The starting design was a 77-residue minibinder that laid the strands of its β-sheet against pyrrolidone-carboxylate peptidase from Rhodomicrobium. Structures and outcomes here were all computed rather than measured, so every statement about binding is a prediction.

Target sequence: MAGANPVRVLVTGFGPFPGVPHNASETLVRLLAMQAASRTAEIELSTAVLPVSWATAHEAAKSAVATFAPDAVLHFGVSRRATAFEIESRAVNISGSRPDAHGHTLPPMPLVRAGAPLLTPTLAPLHLIRALRRANVPAELSRNAGRYLCNALYYRSLAREGDGGPLAAFIHMPVLGDPSLRPRITITEAVDAARILVQAAAEAVLRAKRQTARHGRSGHGNGSQTFHRDGWSGRTLWRERG

Starting binder: MKIEVQPNFEDIPEGKREEVRRLVLSSIDVKELVSKLPLQSMGDGTYDIEDYKVDYLIYKELDGNAVAMFRIRKKKS

Backbone model:
């Protein structure tokens, strides 16, 4: 049709919890949101900071999705073990017993009763990893999102995708500015990485829409649109804007 | 110490942006805001400056360098 609608991407992070008064994923999302007022012609961006809460994180994410109606959702969480941006490739249908920000725990139990024991993304992790690596951002595949709120959120977002919702990804990011990490990652570098991932997610959405269009038509479409952006400069993503 | 300043203009014509940038930066003491932050912490706030509403968000890195982002929009009233 005339003038394609922008691809709608939602980016989430987590708020504070005991011992982490300044969650790096919240900082990331809030800085990204400061830039969201300059919508491109191709991508519309929205952001949300989710509570670290067994009781409310899922509903907060569901509400953000309902309000914005995204085509894709990128969830960010901080991992003390991560030495690179870890792109999750699976979520498991079980809660853990670690207390949330309010001290509440759950017994180990299915997140979704009668749900699949494991879900995997349609938004291919390798596609996201390649986008980051082309920009010299360290990125790795992860097969273990844990059994805490990150895994729970991811599982529920993948379940929502299976019910016709947005494509979903979960990214575990390193602790920012930790001198024991190699490489040390600054907030500016993390925000740049998030923008790369938003672009890569938009490309995946367009691929999925072409696939749906081919299936719903007689197999002949003029929508062979490979979404390519010259939006990454491979030489500058790890540099401060001066 | 380096402070990266990133103004973001909302519905402000391109031809006015340099004037508005100068107004905002002369009205907000960014160096003082950064100096008050602990390392690895974030600060935010809002200013009303003439016809503009200005939201800011500052993050101070472990090495004392900082990023200061501004969202600048014209007031409706």
């Amino acid at each position: 049709m005339a003038g394609a609608n922008p691809v709608r991407v939602l980016v989430t992070g987590f708020g504070p919890f005991p011992g982490v008064p300044h969650n790096a994923s919240e900082t990331l999302v809030r800085l990204l949101a400061m830039q969201a007022a300059s919508r491109t012609a191709e991508i519309e961006l929205s952001t949300a900071v989710l509570p670290v809460s067994w009781a409310t994180a899922h509903e907060a994410a569901k509400s953000a999705v309902a309000t914005f109606a995204p085509d894709a959702v990128l969830h960010f969480g901080v991992s003390r073990r991560a030495t690179a941006f870890e792109i999750e490739s699976r979520a498991v249908n079980i809660s853990g017993s670690r207390p949330d920000a309010h001290g509440h725990t759950l017994p180990p139990m299915p997140l979704v009763r009668a749900g699949a024991p494991l879900l995997t993304p349609t938004l291919a992790p390798l596609h996201l990893i390649r986008a980051l690596r082309r920009a010299n951002v360290p990125a790795e595949l992860s097969r273990n999102a844990g059994r805490y709120l990150c895994n729970a959120l991811y599982y529920r977002s993948l379940a929502r995708e299976g019910d016709g919702g947005p494509l979903a990804a979960f990214i575990h990011m390193p602790v920012l500015g930790d001198p024991s990490l190699r490489p040390r990652i600054t907030i500016t570098e993390a925000v740049d990485a998030a923008r790369i991932l938003v672009q890569a997610a938009a490309e995946a959405v367009l691929r999925a829409k072409r696939q749906t269009a081919r299936h719903g038509r007689s197999g002949h479409g003029n929508g062979s649109q490979t979404f390519h952006r010259d939006g990454w400069s491979g030489r500058t993503l790890w540099r401060e804007r001066g | 110490m380096k402070i990266e300043v990133q103004p973001n203009f909302e519905d402000i014509p391109e031809g006015k942006r340099e004037e508005v940038r100068r107004l905002v930066l002369s009205s907000i003491d960014v160096k003082e805001l950064v100096s008050k932050l602990p390392l690895q912490s974030m600060g935010d706030g809002t200013y009303d400056i003439e016809d503009y509403k200005v939201d800011y968000l500052i993050y101070k890195e472990l090495d004392g360098n900082a990023v200061a982002m501004f969202r600048i929009r014209k007031k409706k009233s």

At the center, the binder's Leu57 and Met69 rested on the target's helical residues Leu31 and Met34, while its Tyr59 lay against Thr27 and Ile187. Nearby, binder Met42 covered target Thr27 and Arg30, and binder Asp44 formed a salt bridge with that arginine. The binder's Glu61 and Leu62 reached toward the target's loops around Thr186 and Pro179.

In the first trial, scoring Asn8→His suggested essentially unchanged binding. On the binder's first strand, histidine leaned on target Gln35 just as asparagine had, so the ring added no evident contact. The starting design was kept.

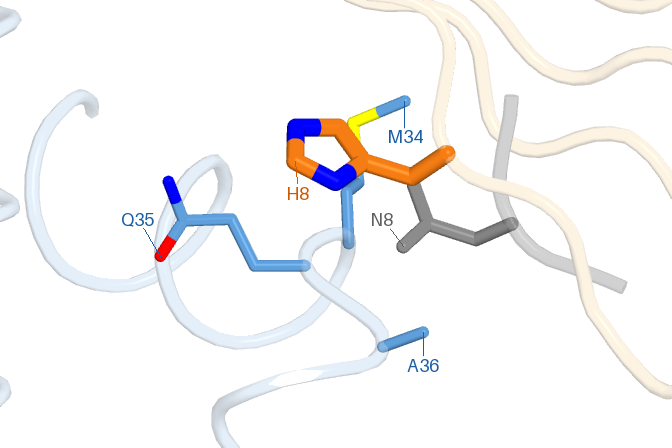
Asn8→His beside target Met34, Gln35 and Ala36, with the old side chain gray, the new one orange and target residues blue. In every panel, a dashed line is a polar contact in that particular model; some don't hold up in repeat predictions, and the text doesn't count them.

Lys2→Ser + Arg71→Ile was predicted to make the design bind worse and was dropped. Binder position 2 had no lasting contact either way. On the fourth strand, isoleucine settled against target Met34, which arginine had only grazed. That added contact does not explain the decline, and neither replacement was tested alone.

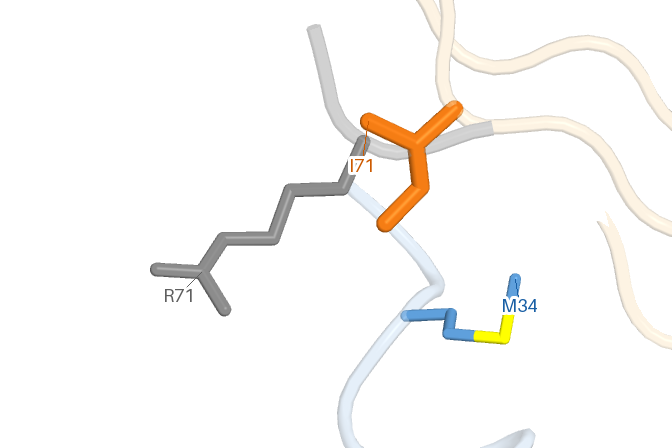
Arg71→Ile next to target Met34.

Swapping in Glu4→Asp left a stronger predicted binder. On the first strand, glutamate had hardly reached target Thr188, whereas aspartate hydrogen-bonded to it, perhaps because the shorter side chain placed its carboxylate better. Binder Val67 also gained contact with target Ile187. This became the best design so far.

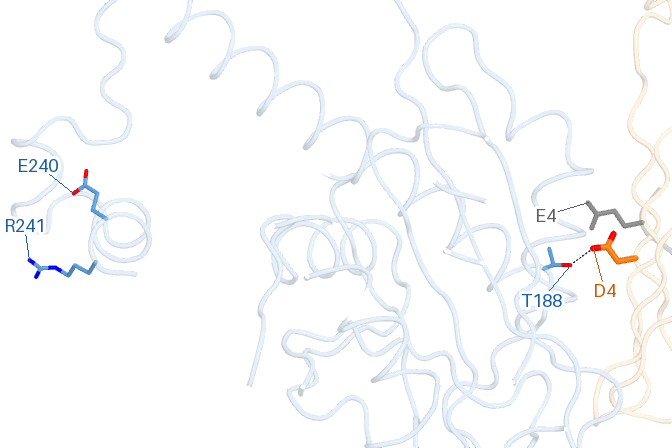
Glu4→Asp with target Thr188, Glu240 and Arg241.

The calculation for Glu61→Leu + Asp63→Gln suggested far poorer binding. Glu61, on the binder's third strand, had hydrogen-bonded to the backbone of target Gly177 and Ile187, and Asp63, in the following loop, had paired with target Arg184. Leucine's side chain cannot hydrogen-bond, and glutamine has no charge. The variant could not be placed reliably on the target, so losing these anchors is only a plausible cause. Both were retained.

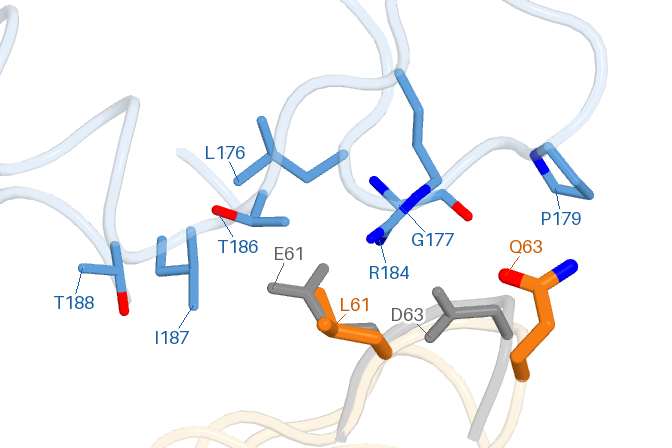
Glu61→Leu + Asp63→Gln laid onto the earlier design's pose, near target Gly177, Arg184, Thr186 and Ile187.

Tyr59→Glu made the modeled binding much worse and was discarded. The third-strand tyrosine had rested on target Thr27 and Ile187. Glutamate still touched both and added hydrogen bonds to target His22 and Thr27, while binder Ser41 lost contact with His22. The new bonds probably could not repay the cost of trading a broad ring for a partly buried charge.

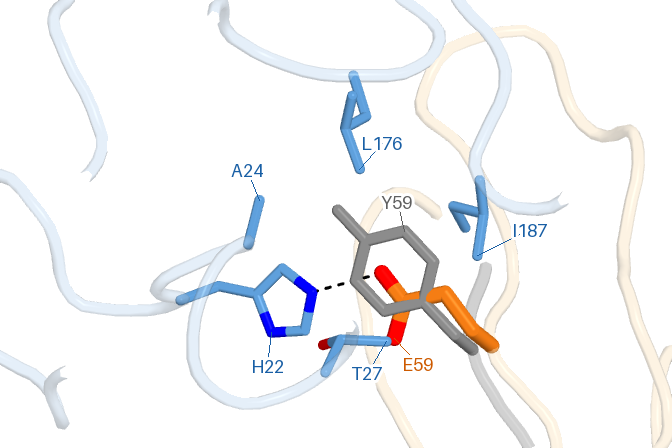
Tyr59→Glu among target His22, Ala24, Thr27, Leu176 and Ile187.

With Asp44→Tyr swapped in, the design was expected to be an equally good binder. This second-strand position gave up its salt bridge to target Arg30 and set a ring against the arginine instead, apparently an even trade. Asp44 stayed.

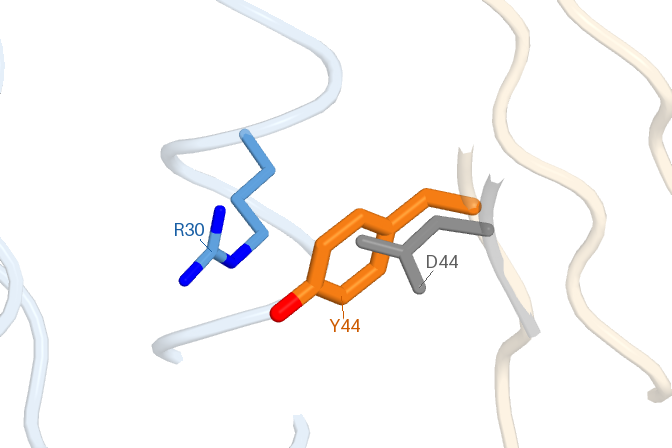
Asp44→Tyr facing target Arg30.

Scoring Leu57→Ile pointed to better binding. From the third strand, isoleucine touched the same target residues as leucine: Arg30, Leu31 and Met34. Elsewhere, binder Arg71 gained contact with Met34, and binder Met42 lost contact with target Glu26. Isoleucine branches close to the backbone, which suits β-strands and may have improved the fit. It joined Asp4 in the best design so far.

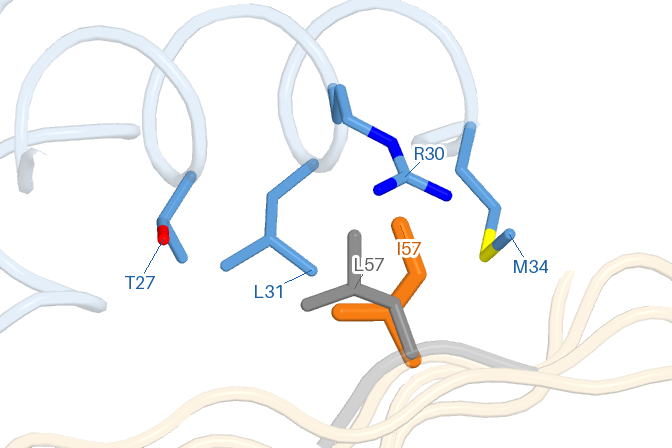
Leu57→Ile against target Thr27, Arg30, Leu31 and Met34.

Ile57→Tyr was predicted to make the design bind far worse. Tyrosine kept isoleucine's partners and added a hydrogen bond to target Thr27. However, binder Met42 came away from target Thr27 and Arg30, and binder Asp44 lost its salt bridge. The large ring seems to have crowded its neighbors off the helix, and isoleucine remained.

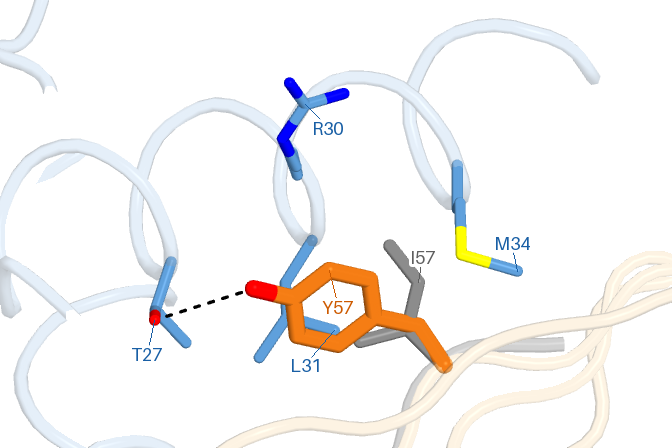
Ile57→Tyr beside target Thr27, Arg30, Leu31 and Met34.

Introducing Asp4→Ser + Asp63→Glu gave a weaker predicted binder, which was set aside. Asp4 only brushed target Thr188 in this comparison, so its hydrogen bond was not a constant feature, and serine made no persistent contact. Glu63 preserved the loop's salt bridge to target Arg184. These small differences do not show which replacement was responsible.

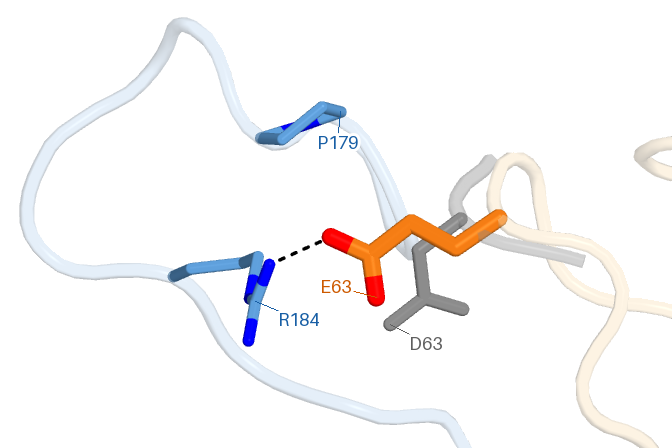
Asp63→Glu near target Pro179 and Arg184.

For Met42→Asn, the calculation suggested poorer binding. The second-strand methionine had covered target Thr27 and Arg30, whereas asparagine offered a hydrogen bond to Thr27. Binder Arg71 also slipped off target Met34. The polar amide may have been a poor substitute for that packing, and it was not kept.

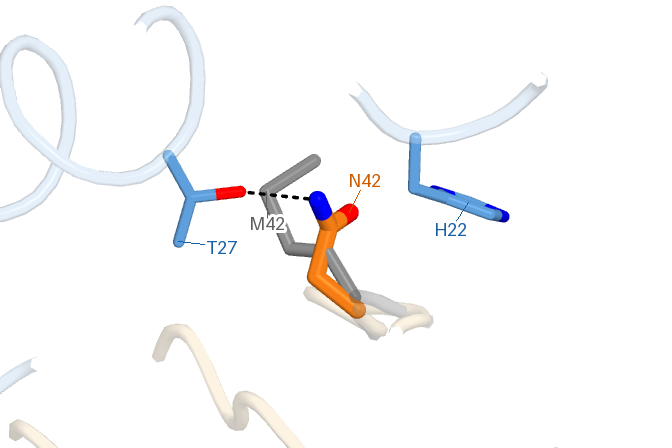
Met42→Asn near target His22 and Thr27, with the old binder laid onto the new pose.

Leu62→Val made no clear difference to modeled binding. In the binder's loop, leucine had spanned target Gly177, Asp178 and Pro179, while the shorter valine reached only Gly177. The extra reach appeared to matter little, though Leu62 stayed.

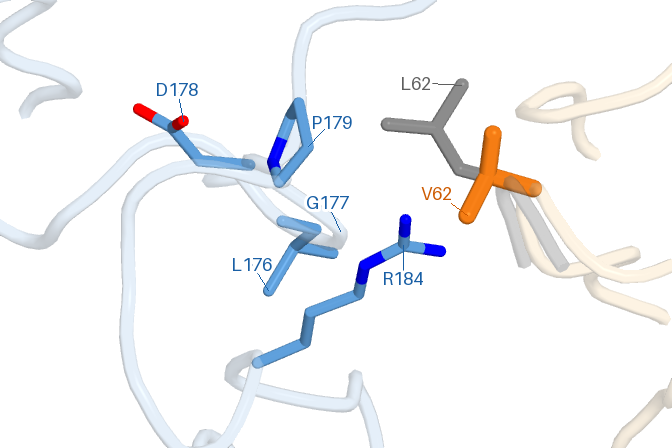
Leu62→Val along the target loop from Leu176 to Pro179, with Arg184.

Swapping in Met42→Ser left an equally good binder in the prediction. Serine merely skimmed target His22 and Thr27, while binder Asp44 packed against target Arg30 and binder Glu61 against target Gly177. Methionine remained, but its packing was evidently dispensable, so lost packing alone was unlikely to explain the asparagine result.

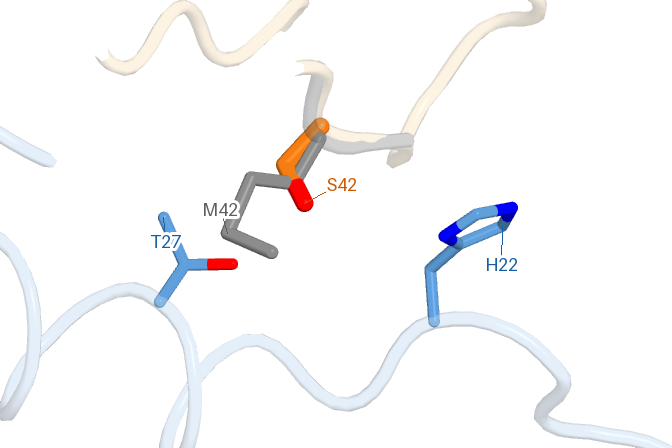
Met42→Ser near target His22 and Thr27, with the old binder laid onto the new pose.

Scoring Met42→Phe indicated poorer binding, and it was dropped. The ring lay on target Glu26 and Arg30, giving up methionine's contact with Thr27. This position may accommodate a small or flexible side chain more easily than a rigid ring or an amide.

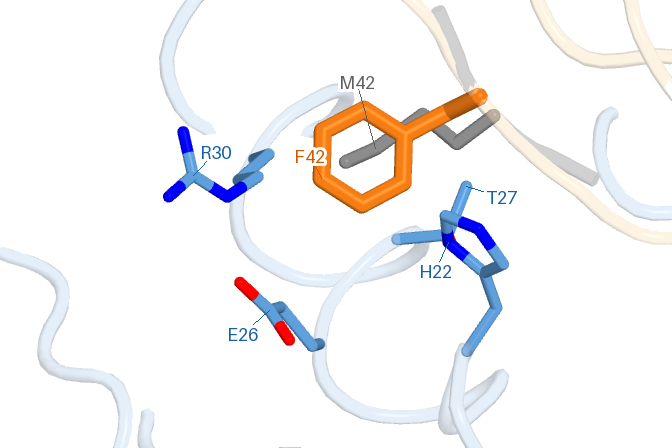
Met42→Phe with target His22, Glu26, Thr27 and Arg30.

Asn8→Gln + Met42→Ala was predicted to make the design bind better. Like asparagine, Gln8 touched target Gln35 and hydrogen-bonded to the backbone of target Ala36. Ala42 gave up methionine's packing, but its backbone hydrogen-bonded to target His22. Binder Tyr59 gained contact with target Ala24 and Leu176, and Asp4 again bonded to target Thr188. A smaller residue at 42 may have let the sheet settle closer, although serine had brought no gain and neither replacement was isolated. Both entered the best design so far.

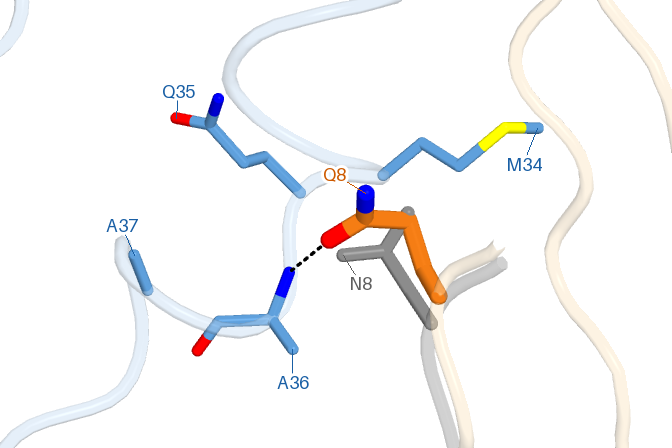
Asn8→Gln beside target Met34, Gln35, Ala36 and Ala37.

Putting in Phe9→Met + Val67→Thr left a weaker predicted binder. On the first strand, methionine lost phenylalanine's faint contact with target Arg39. On the fourth, threonine kept valine's contact with target Ile187 and hydrogen-bonded to Thr188. Binder Glu10 gained a salt bridge to Arg39, but binder Arg71 also approached that positive charge. Repulsion or a polar group beside Ile187 could have hurt, and the pair was discarded without the cause being resolved.

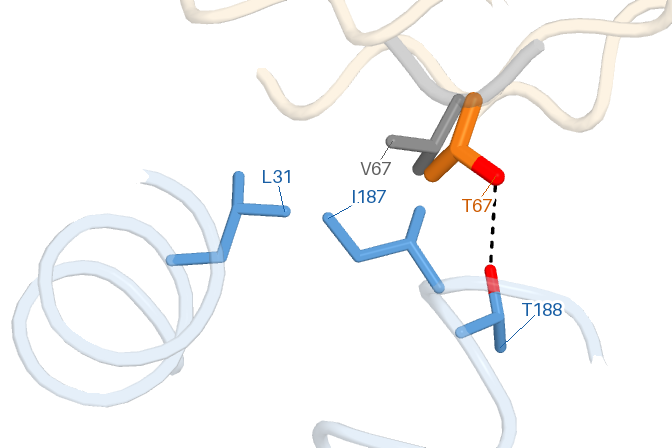
Val67→Thr with target Leu31, Ile187 and Thr188.

The calculation for Met69→Pro suggested far poorer binding. Proline still touched target Leu31 and Met34 but lost methionine's contact with Gln35, and binder Asp4 and Gln6 lost their hydrogen bonds to target Thr188. Proline lacks the backbone NH used in strand pairing, so it probably distorted the fourth strand and its neighbor. Met69 was retained.

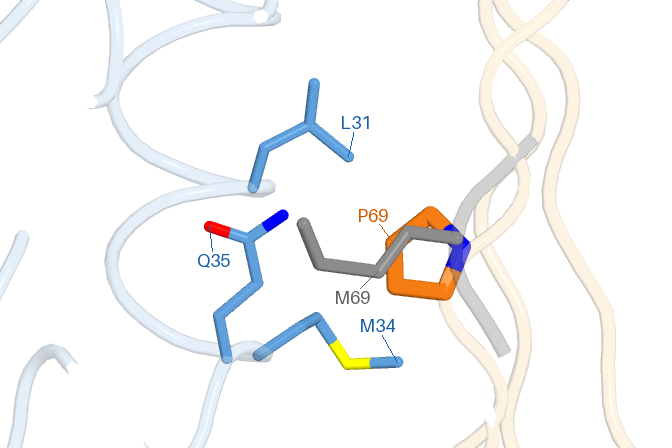
Met69→Pro against target Leu31, Met34 and Gln35.

The best design overall carried Glu4→Asp + Asn8→Gln + Met42→Ala + Leu57→Ile. It was predicted to bind far better than the starting design, with a confidently modeled interface.

Final binder: MKIDVQPQFEDIPEGKREEVRRLVLSSIDVKELVSKLPLQSAGDGTYDIEDYKVDYIIYKELDGNAVAMFRIRKKKS

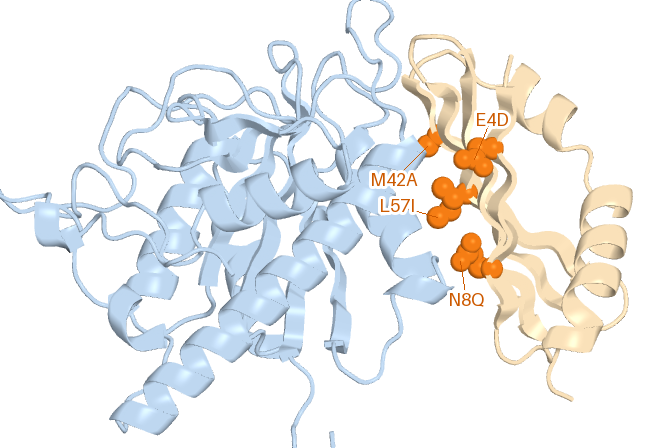
The final complex, with the target pale blue, the binder pale orange and the side chains that differ from the start as orange spheres.

For this target, the predictions favor an intact sheet with a well-fitted nonpolar center: binder Ile57 and Met69 over target Leu31 and Met34, and binder Tyr59 across target Ala24, Thr27, Leu176 and Ile187. Around that center they favor polar anchors, with binder Asp4 near target Thr188, Glu61 on the backbone of target Ile187, and Asp63 against target Arg184, though the last two were only changed together. Alanine at binder position 42 was favored in company with Gln8, while positions 8, 44 and 62 each tolerated an alternative.

The predictions argue against a bulky ring at binder position 57, glutamate at 59, asparagine or phenylalanine at 42, and proline at 69. They also caution against chasing hydrogen bonds, since several variants gained one and still had weaker predicted binding.